# Minibinder variants against [SSU ribosomal protein S18P]-alanine acetyltransferase

The target was [SSU ribosomal protein S18P]-alanine acetyltransferase from Actinomycetes.

Target sequence: MTGTTPPPDPNTSPSPPDPNTSPSPPDPKTPPPTPSPAAEAFGLTPMTALDVDEVLALEHRLFPQDAWPESFFYDELAHTASGPGAEPTRRYWVARDAGGRLAGYAGMMCVLPLADVQTLAVAPESQGHGLGTRLLGLLISSAREQSAEQILLEVRSDNPGAQALYRREGFSHIHTRAQYYPDGEDALIMAKPLIDLTAPSSAADLRSPFT

Starting binder: MKSLEEHIEEWKGMNKKQLADQIQQFTNRVKNFIDYLEYHPRPTGEPDPYDQLWIDAVKANAERVEEAVKIYESK

Backbone model:
């Protein structure tokens, strides 16, 4: 994410690399391979409105060209509660380190029989500790609890680390959306089945050619 | 989600109040398709395989509404 740029010429004092012109940040959605004791030190709790300022600040650091607006986070949180006769369609979580600082966040939408990872982010200073795997596992477990039959996500084609994590967690590439991101990068659409696909079911009727 | 045949068998054993609750559940899932459109807008073109997964999900839930209503009418 942060680049090492030599100091500019004194006569043309340009700023450090502009996040808006940099390649996409190293996507922390896929932390390194093994869980560590530090990953177990993070506290994961449901996201609330009190978290949004910190989440938004991290969102802008990680996704300077794609950051969600503040209103979108509040809209998502409005759908995490259910009223009479309705199911919540969103579940969002934050992760905090022992000092109480925001270390990551994740959220999904679930409209049966499908779930979709809406966001998954780990602060650069908290990467390398298995937090992304833990957050993804939480979303997968939540989708199963709600009886989703598949969980889906989008990932940049130039993010092989995230793709590798998702493949290890049982996601497969099912489609590519060309030039999906603002900088022209493709999105890989990946899916993980959450039920046994060997028997006839509603999930079998929704089966993609890639499974 | 259970097959349509499994749902139909269960619904036949329900009273009208229980069945109305089922109809509402599947109706709410069809309505939540709007959430899909908000997050996956497509300004042009034919549905791709990702869109088709969501379209098929909506159709499956709509089919359950239709069949549950037929059973409700028969009670």
């Amino acid at each position: 994410m942060t680049g090492t740029t030599p100091p500019p010429d004194p006569n043309t004092s340009p700023s450090p690399p502009d996040p808006n012109t940099s390649p996409s940040p190293p996507d922390p959605k896929t932390p390194p391979p093994t869980p560590s004791p530090a990953a177990e030190a993070f506290g994961l709790t449901p996201m609330t409105a009190l978290d949004v300022d910190e989440v938004l600040a991290l969102e802008h650091r990680l996704f300077p060209q794609d950051a969600w607006p503040e209103s979108f986070f509040y809209d998502e949180l409005a759908h995490t509660a259910s009223g009479p006769g309705a199911e919540p369609t969103r579940r969002y979580w934050v992760a905090r380190d022992a000092g109480g600082r925001l270390a990551g966040y994740a959220g999904m939408m679930c409209v049966l029989p499908l779930a979709d990872v809406q966001t998954l982010a780990v602060a650069p200073e908290s990467q390398g500790h298995g937090l992304g795997t833990r957050l993804l596992g939480l979303l997968i477990s939540s989708a199963r609890e709600q009886s989703a039959e598949q969980i889906l996500l989008e990932v940049r084609s130039d993010n092989p680390g995230a793709q590798a994590l998702y493949r290890r967690e049982g996601f497969s590439h099912i489609h590519t959306r060309a030039q999906y991101y603002p900088d022209g990068e493709d999105a890989l659409i990946m899916a993980k089945p959450l039920i046994d696909l060997t028997a006839p079911s509603s999930a079998a009727d929704l089966r993609s050619p890639f499974t | 989600m259970k097959s349509l045949e499994e749902h139909i068998e269960e619904w036949k054993g329900m009273n009208k109040k229980q069945l109305a609750d089922q109809i509402q559940q599947f109706t709410n899932r069809v309505k939540n398709f709007i959430d899909y459109l908000e997050y996956h807008p497509r300004p042009t073109g034919e549905p791709d395989p990702y869109d088709q997964l969501w379209i098929d999900a909506v159709k499956a839930n709509a089919e359950r509404v239709e069949e549950a209503v037929k059973i409700y009418e028969s009670k």

All structures were predicted, and each outcome came from comparing modelled interfaces rather than from measurement.

## Gln25Ile and Arg42Ser

Together, Gln25Ile and Arg42Ser gave a large predicted gain. In the binder's second helix, Gln25 had made no lasting contact, whereas Ile25 lay against the target's Gly85, Ala86 and Glu87 loop. In the binder's following loop, Ser42 removed a positive charge near target Arg177. The binder shifted, and its Asp21 met target Pro84 and Gly85. Better packing and less repulsion may both have helped, and both edits were kept.

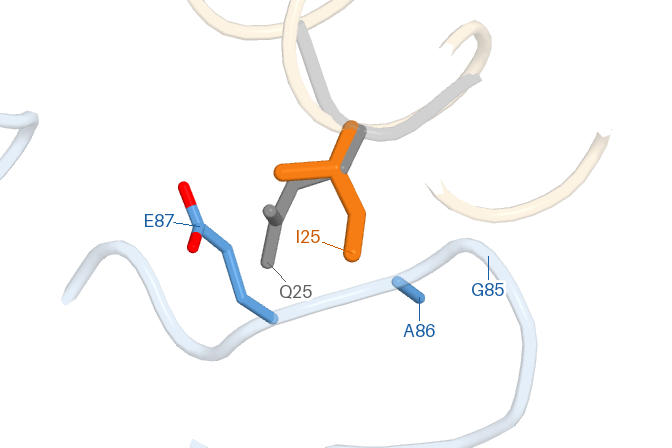
Gln25Ile beside target Gly85, Ala86 and Glu87, with the old binder overlaid on the new pose (old side chain gray, new orange, target blue). Only one of the repeated predictions is pictured each time, with dashes for its possible hydrogen bonds; a bond that most other predictions lack is treated as absent in the text.

## Arg64Asn

Arg64Asn was expected to reduce affinity relative to the best design so far and was dropped. Neither side chain at this third-helix position touched the target consistently, so the contacts did not explain the loss.

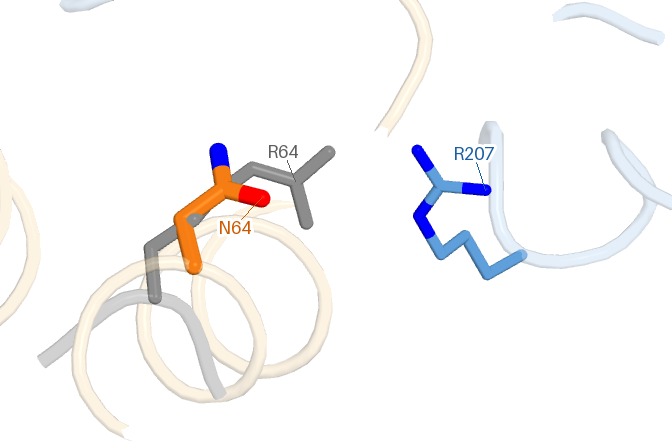
Arg64Asn with target Arg207.

## Glu5Ile, Leu53Pro and Ala57Ser

Glu5Ile, Leu53Pro and Ala57Ser brought a large predicted loss and were discarded. In the third helix, position 53 traded target Leu152 for Leu114, while position 57 stayed against target Pro113 and Leu114. Position 5 remained out of contact. Proline may have distorted the helix, though its effect was not isolated.

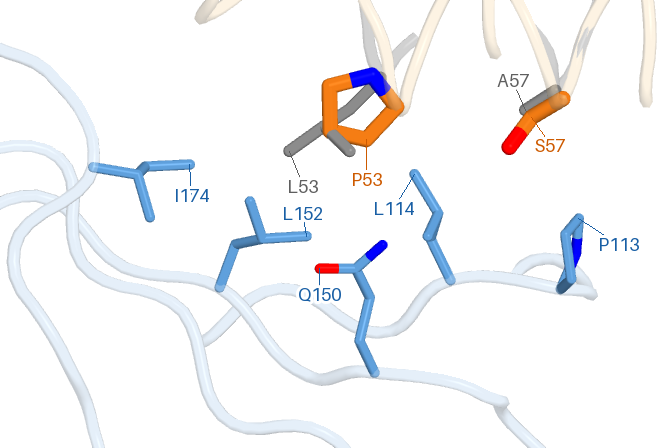
Leu53Pro and Ala57Ser near target Pro113, Leu114 and Leu152.

## Leu4Tyr, Ser42Phe and Arg64Pro

The variant with Leu4Tyr, Ser42Phe and Arg64Pro was expected to reduce affinity sharply and was set aside. None of the new side chains engaged the target, but the binder moved and its Asp21 left target Pro84 and Gly85. A proline within the third helix was one plausible cause.

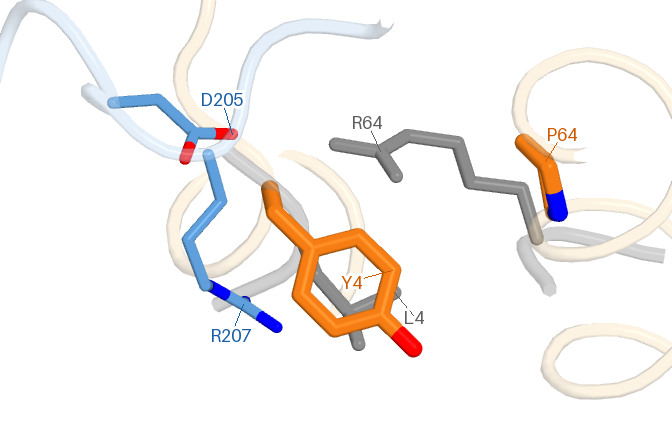
Leu4Tyr and Arg64Pro with target Asp205 and Arg207, the old binder overlaid on the new pose.

## Pro43Arg

Pro43Arg alone caused a large predicted loss and was not kept. The binder's loop proline had rested against target Arg177, and arginine found no steady partner. Proline probably supplied both packing and loop rigidity, and a positive charge may also have been unwelcome there.

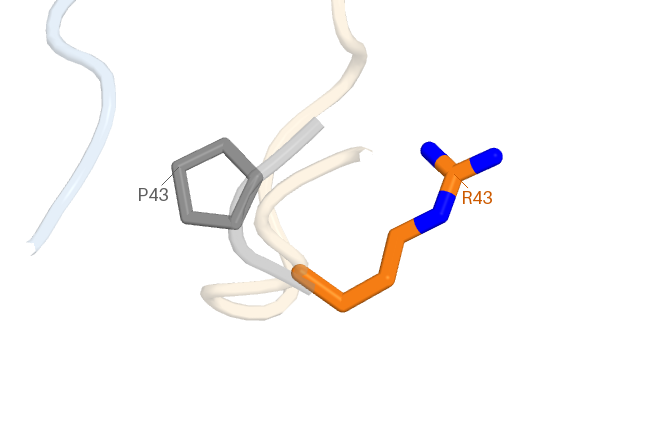
Pro43Arg, with the old binder overlaid on the new pose and no target residue near enough to draw.

## Arg29Ile, Pro41Gly and Pro43Tyr

Combining Arg29Ile, Pro41Gly and Pro43Tyr produced a large predicted loss. In the second helix, Ile29 retained target Val111 but gave up arginine's salt bridge to Glu87 and its contact with Leu112. Neither new loop residue reached target Arg177. Lost charge pairing and a looser loop could each have contributed, and the edits were dropped.

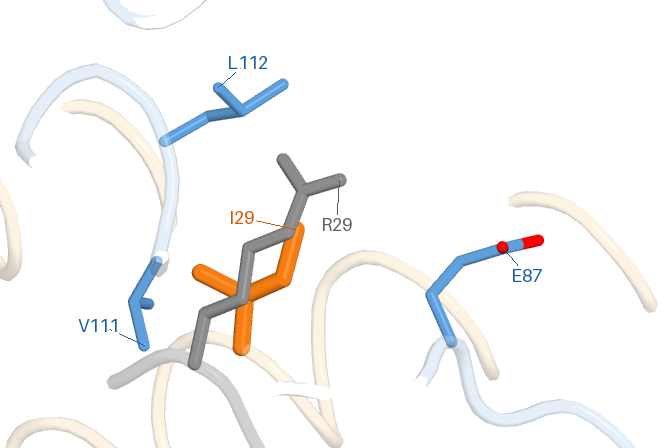
Arg29Ile beside target Glu87, Val111 and Leu112.

## Tyr39Ser

Tyr39Ser was expected to enhance affinity and became part of the best design so far. Both side chains, in the second helix, only grazed the target's proline-rich N-terminal stretch. Binder Tyr36 gained packing against target Asp116, so the benefit may have been indirect.

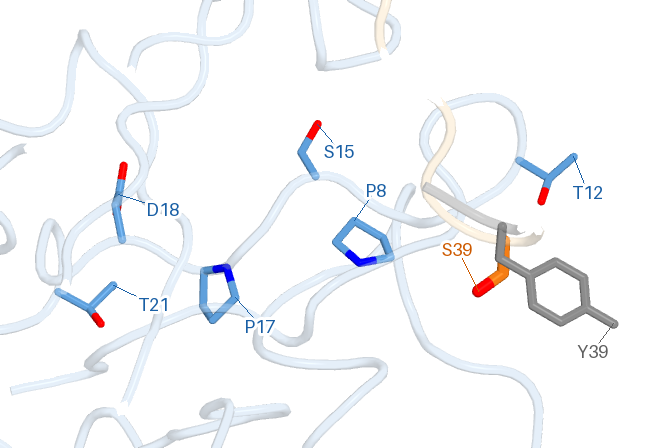
Tyr39Ser near target Pro8, Thr12 and Asp18.

## Asp51Thr

Asp51Thr gave a predicted loss, and this variant was set aside. In the third helix, a salt bridge to target Arg177 became a hydrogen bond, and binder Tyr50 lost its hydrogen bond to target Asp116. In this setting, neutral threonine seemed a poorer partner for arginine than aspartate.

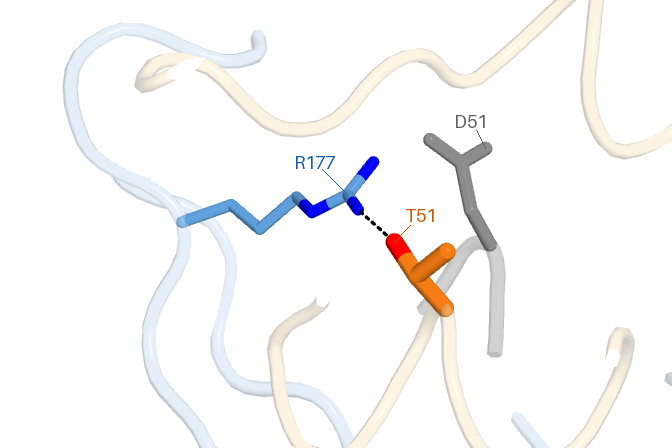
Asp51Thr beside target Arg177.

## Ile25Tyr, Phe33Arg and Asp48His

Ile25Tyr, Phe33Arg and Asp48His were expected to reduce affinity greatly and were discarded. Binder Tyr25 hydrogen-bonded to target Glu87 but no longer covered Gly85 and Ala86. Arg33, in the second helix, left target Leu112 while gaining backbone hydrogen bonds and a salt bridge to Asp116. In the binder's loop, His48 lost target His175 and held Arg177 by a hydrogen bond instead of a salt bridge. The new polar contacts apparently did not repay these losses.

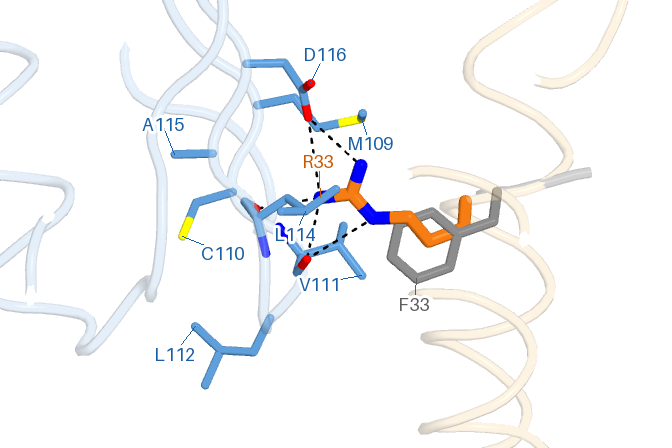
Phe33Arg among target Val111, Leu112, Leu114 and Asp116.

## Tyr36Arg, Tyr50Leu and Asp51Thr

Tyr36Arg, Tyr50Leu and Asp51Thr yielded a predicted gain, and all three were carried forward. In the second helix, Tyr36 had touched target Met109, Asp116 and Glu154, whereas Arg36 formed a salt bridge with Asp116. In the third, Leu50 kept target Ile189 but shed tyrosine's contact with Arg177 and its hydrogen bonds to Asp116 and Glu154. Binder Thr51 only brushed target Arg177.

Since Asp51Thr alone had been unfavorable, the other edits or the accompanying shift in pose probably offset its cost. The new charge pair was a plausible contributor but was not tested alone.

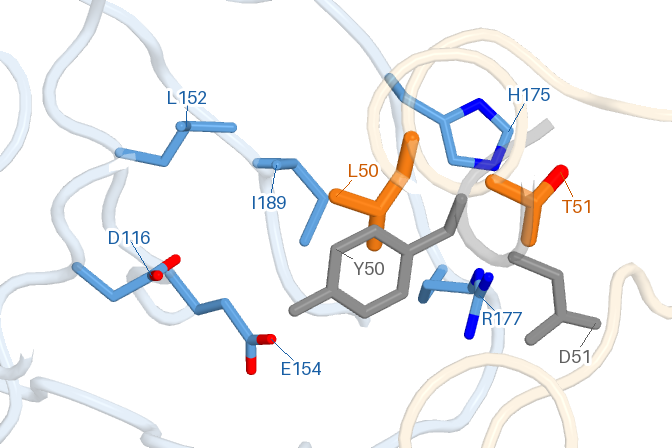
Tyr50Leu and Asp51Thr near target Asp116, Glu154, Arg177 and Ile189.

## Asp56Glu

Asp56Glu left predicted affinity about the same and was not adopted. Although the pose moved, this third-helix position kept its charge and still had no regular target partner.

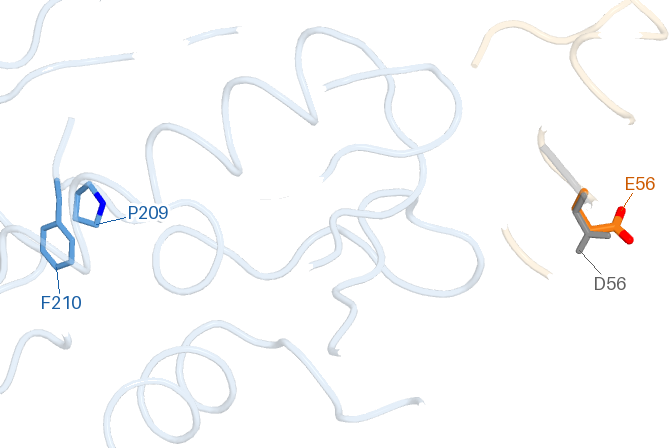
Asp56Glu with target Pro209 and Phe210.

## Phe33Val

With Phe33Val came a predicted loss, so phenylalanine stayed. Its ring had spanned target Val111, Leu112, Pro113 and Leu114, while valine reached only Val111 and the binder shifted. Valine was probably too small to cover this hydrophobic patch.

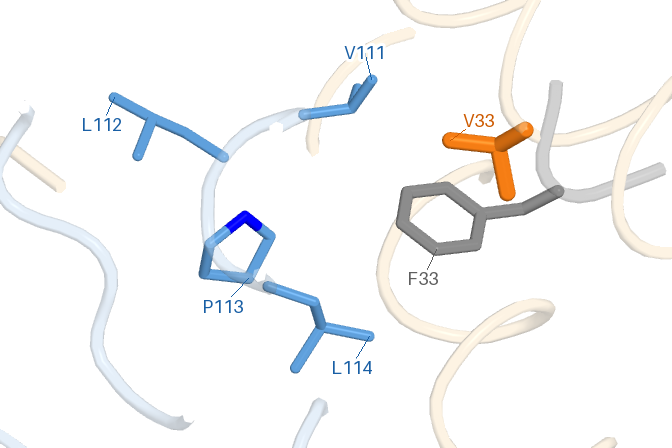
Phe33Val beside target Val111, Leu112, Pro113 and Leu114.

## Arg36Leu and Pro49Ser

Arg36Leu with Pro49Ser was expected to reduce affinity, and neither was kept. Binder Leu36 lost the salt bridge to target Asp116. Early in the third helix, Ser49 exchanged packing against target His175 for a hydrogen bond to the Ile174 backbone. Binder Asp48 also lost its polar links to target His175 and Arg177, so either site could have been responsible.

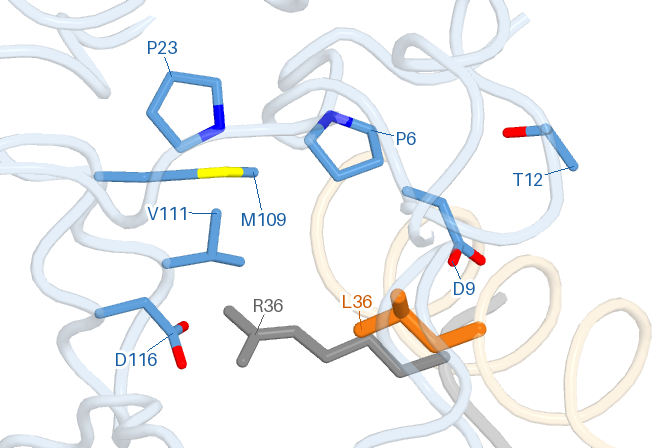
Arg36Leu near target Met109, Val111 and Asp116.

## Glu5Leu

Glu5Leu made little difference to predicted affinity and was not retained. The pose shifted, but neither side chain at this first-helix position settled against the target.

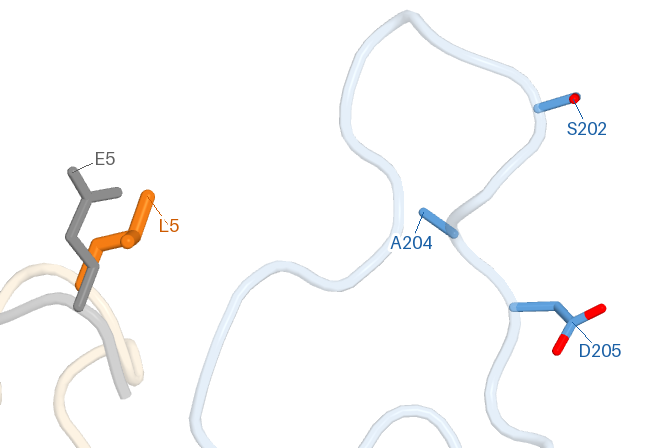
Glu5Leu with target Ser202, Ala204 and Asp205.

## Ile25Trp, His40Lys and Asn61Met

Ile25Trp, His40Lys and Asn61Met led to a large predicted loss and were rejected. Previously, binder Ile25 had covered target Gly85 through Glu87, the backbone of binder His40 had hydrogen-bonded to target Arg177, and binder Asn61 had bonded to the target's Leu112 backbone. The variant could not be placed reliably, so its contacts offered no explanation. Tryptophan's bulk and the removal of asparagine's amide were possible causes.

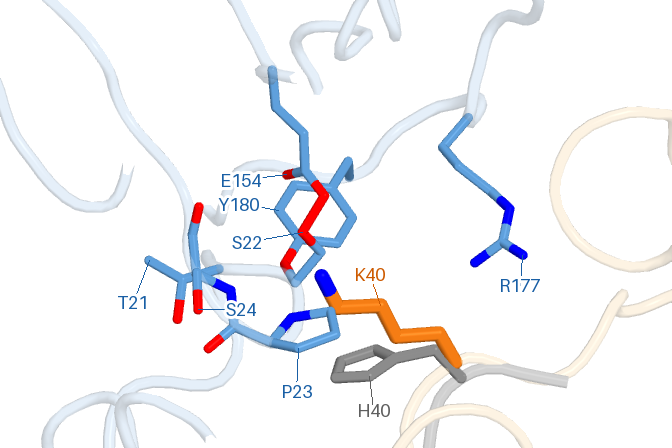
His40Lys near target Glu154, Arg177 and Tyr180, with the variant overlaid on the earlier pose.

## Glu5Ser and Ser39Leu

Predicted affinity was essentially unchanged with Glu5Ser and Ser39Leu, which were left out. Binder Ser5 remained uninvolved, and Leu39 touched target Asp9. A nonpolar contact with an acidic residue in that probably flexible stretch seemed to offer little.

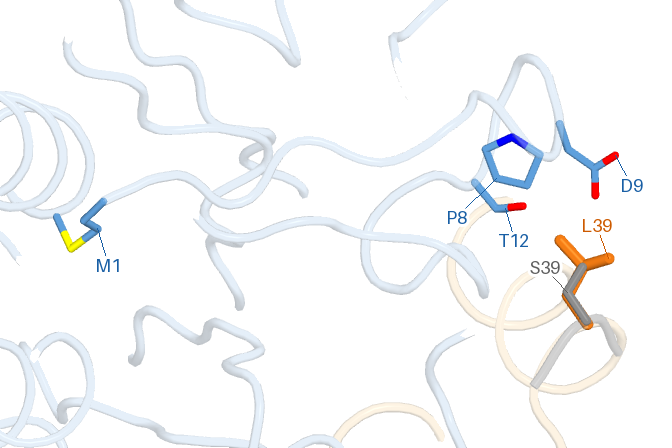
Ser39Leu near target Met1, Pro8, Asp9 and Thr12.

## Pro49Tyr and Ala57Leu

Pro49Tyr and Ala57Leu resulted in a large predicted loss and were dropped. Both third-helix residues reached further: Tyr49 added target Ile174 and Pro209, and Leu57 added target Leu114 and Leu206. However, binder Met1, Ile25 and Phe33 lost contacts with target Ser147, Ala86 and Leu112, respectively. The extra bulk may have pushed the binder out of a better fit.

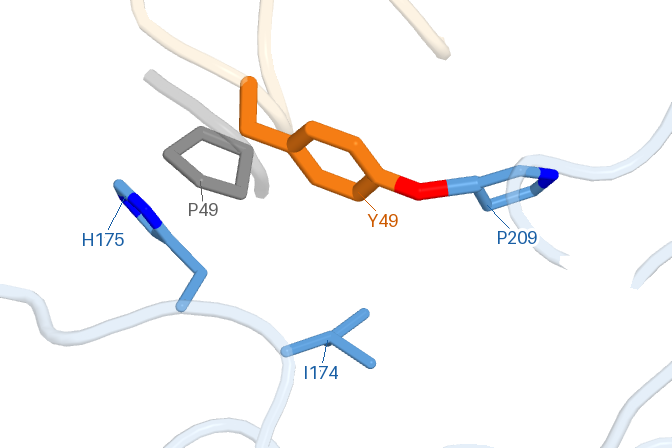
Pro49Tyr beside target Ile174, His175 and Pro209.

## The resulting design

The best design overall carried Gln25Ile, Tyr36Arg, Tyr39Ser, Arg42Ser, Tyr50Leu and Asp51Thr. It showed a large predicted gain over the start, with a confidently modelled interface.

Final binder: MKSLEEHIEEWKGMNKKQLADQIQIFTNRVKNFIDRLESHPSPTGEPDPLTQLWIDAVKANAERVEEAVKIYESK

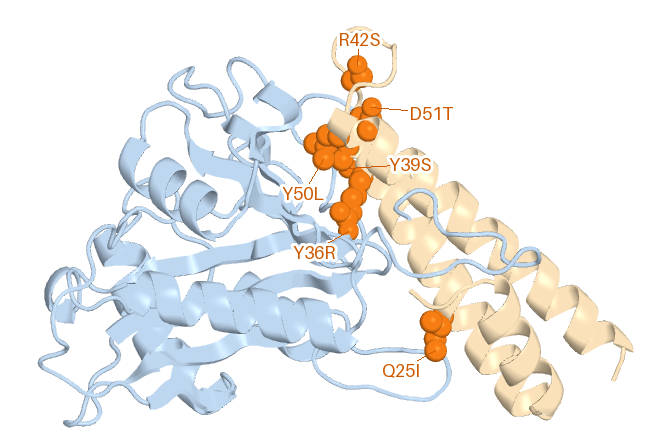
The final complex, with the target pale blue, the binder pale orange and side chains that differ from the start as orange spheres.

On the binder's second helix, the predictions favored isoleucine at 25 against target Gly85 through Glu87, and a large hydrophobic ring at 33 over target Val111 through Leu114. Arginines at 29 and 36 paired with target Glu87 and Asp116. Of these four positions, only 33 was tested alone.

Around target His175 and Arg177, the favored binder had proline at 43 and 49, aspartate at 48 and a small neutral residue at 42. Binder Leu50 met target Ile189, a compact Ala57 sat against target Pro113, and binder Asn61 hydrogen-bonded to the target's Leu112 backbone. Serine was preferred to tyrosine at 39.

The predictions disfavored shrinking binder Phe33 or replacing Pro43 or Arg64. Combined edits also argued against arginine at 33 or 42, proline at 53 or 64, and bulkier side chains at 25, 49 or 57, even where these made new contacts.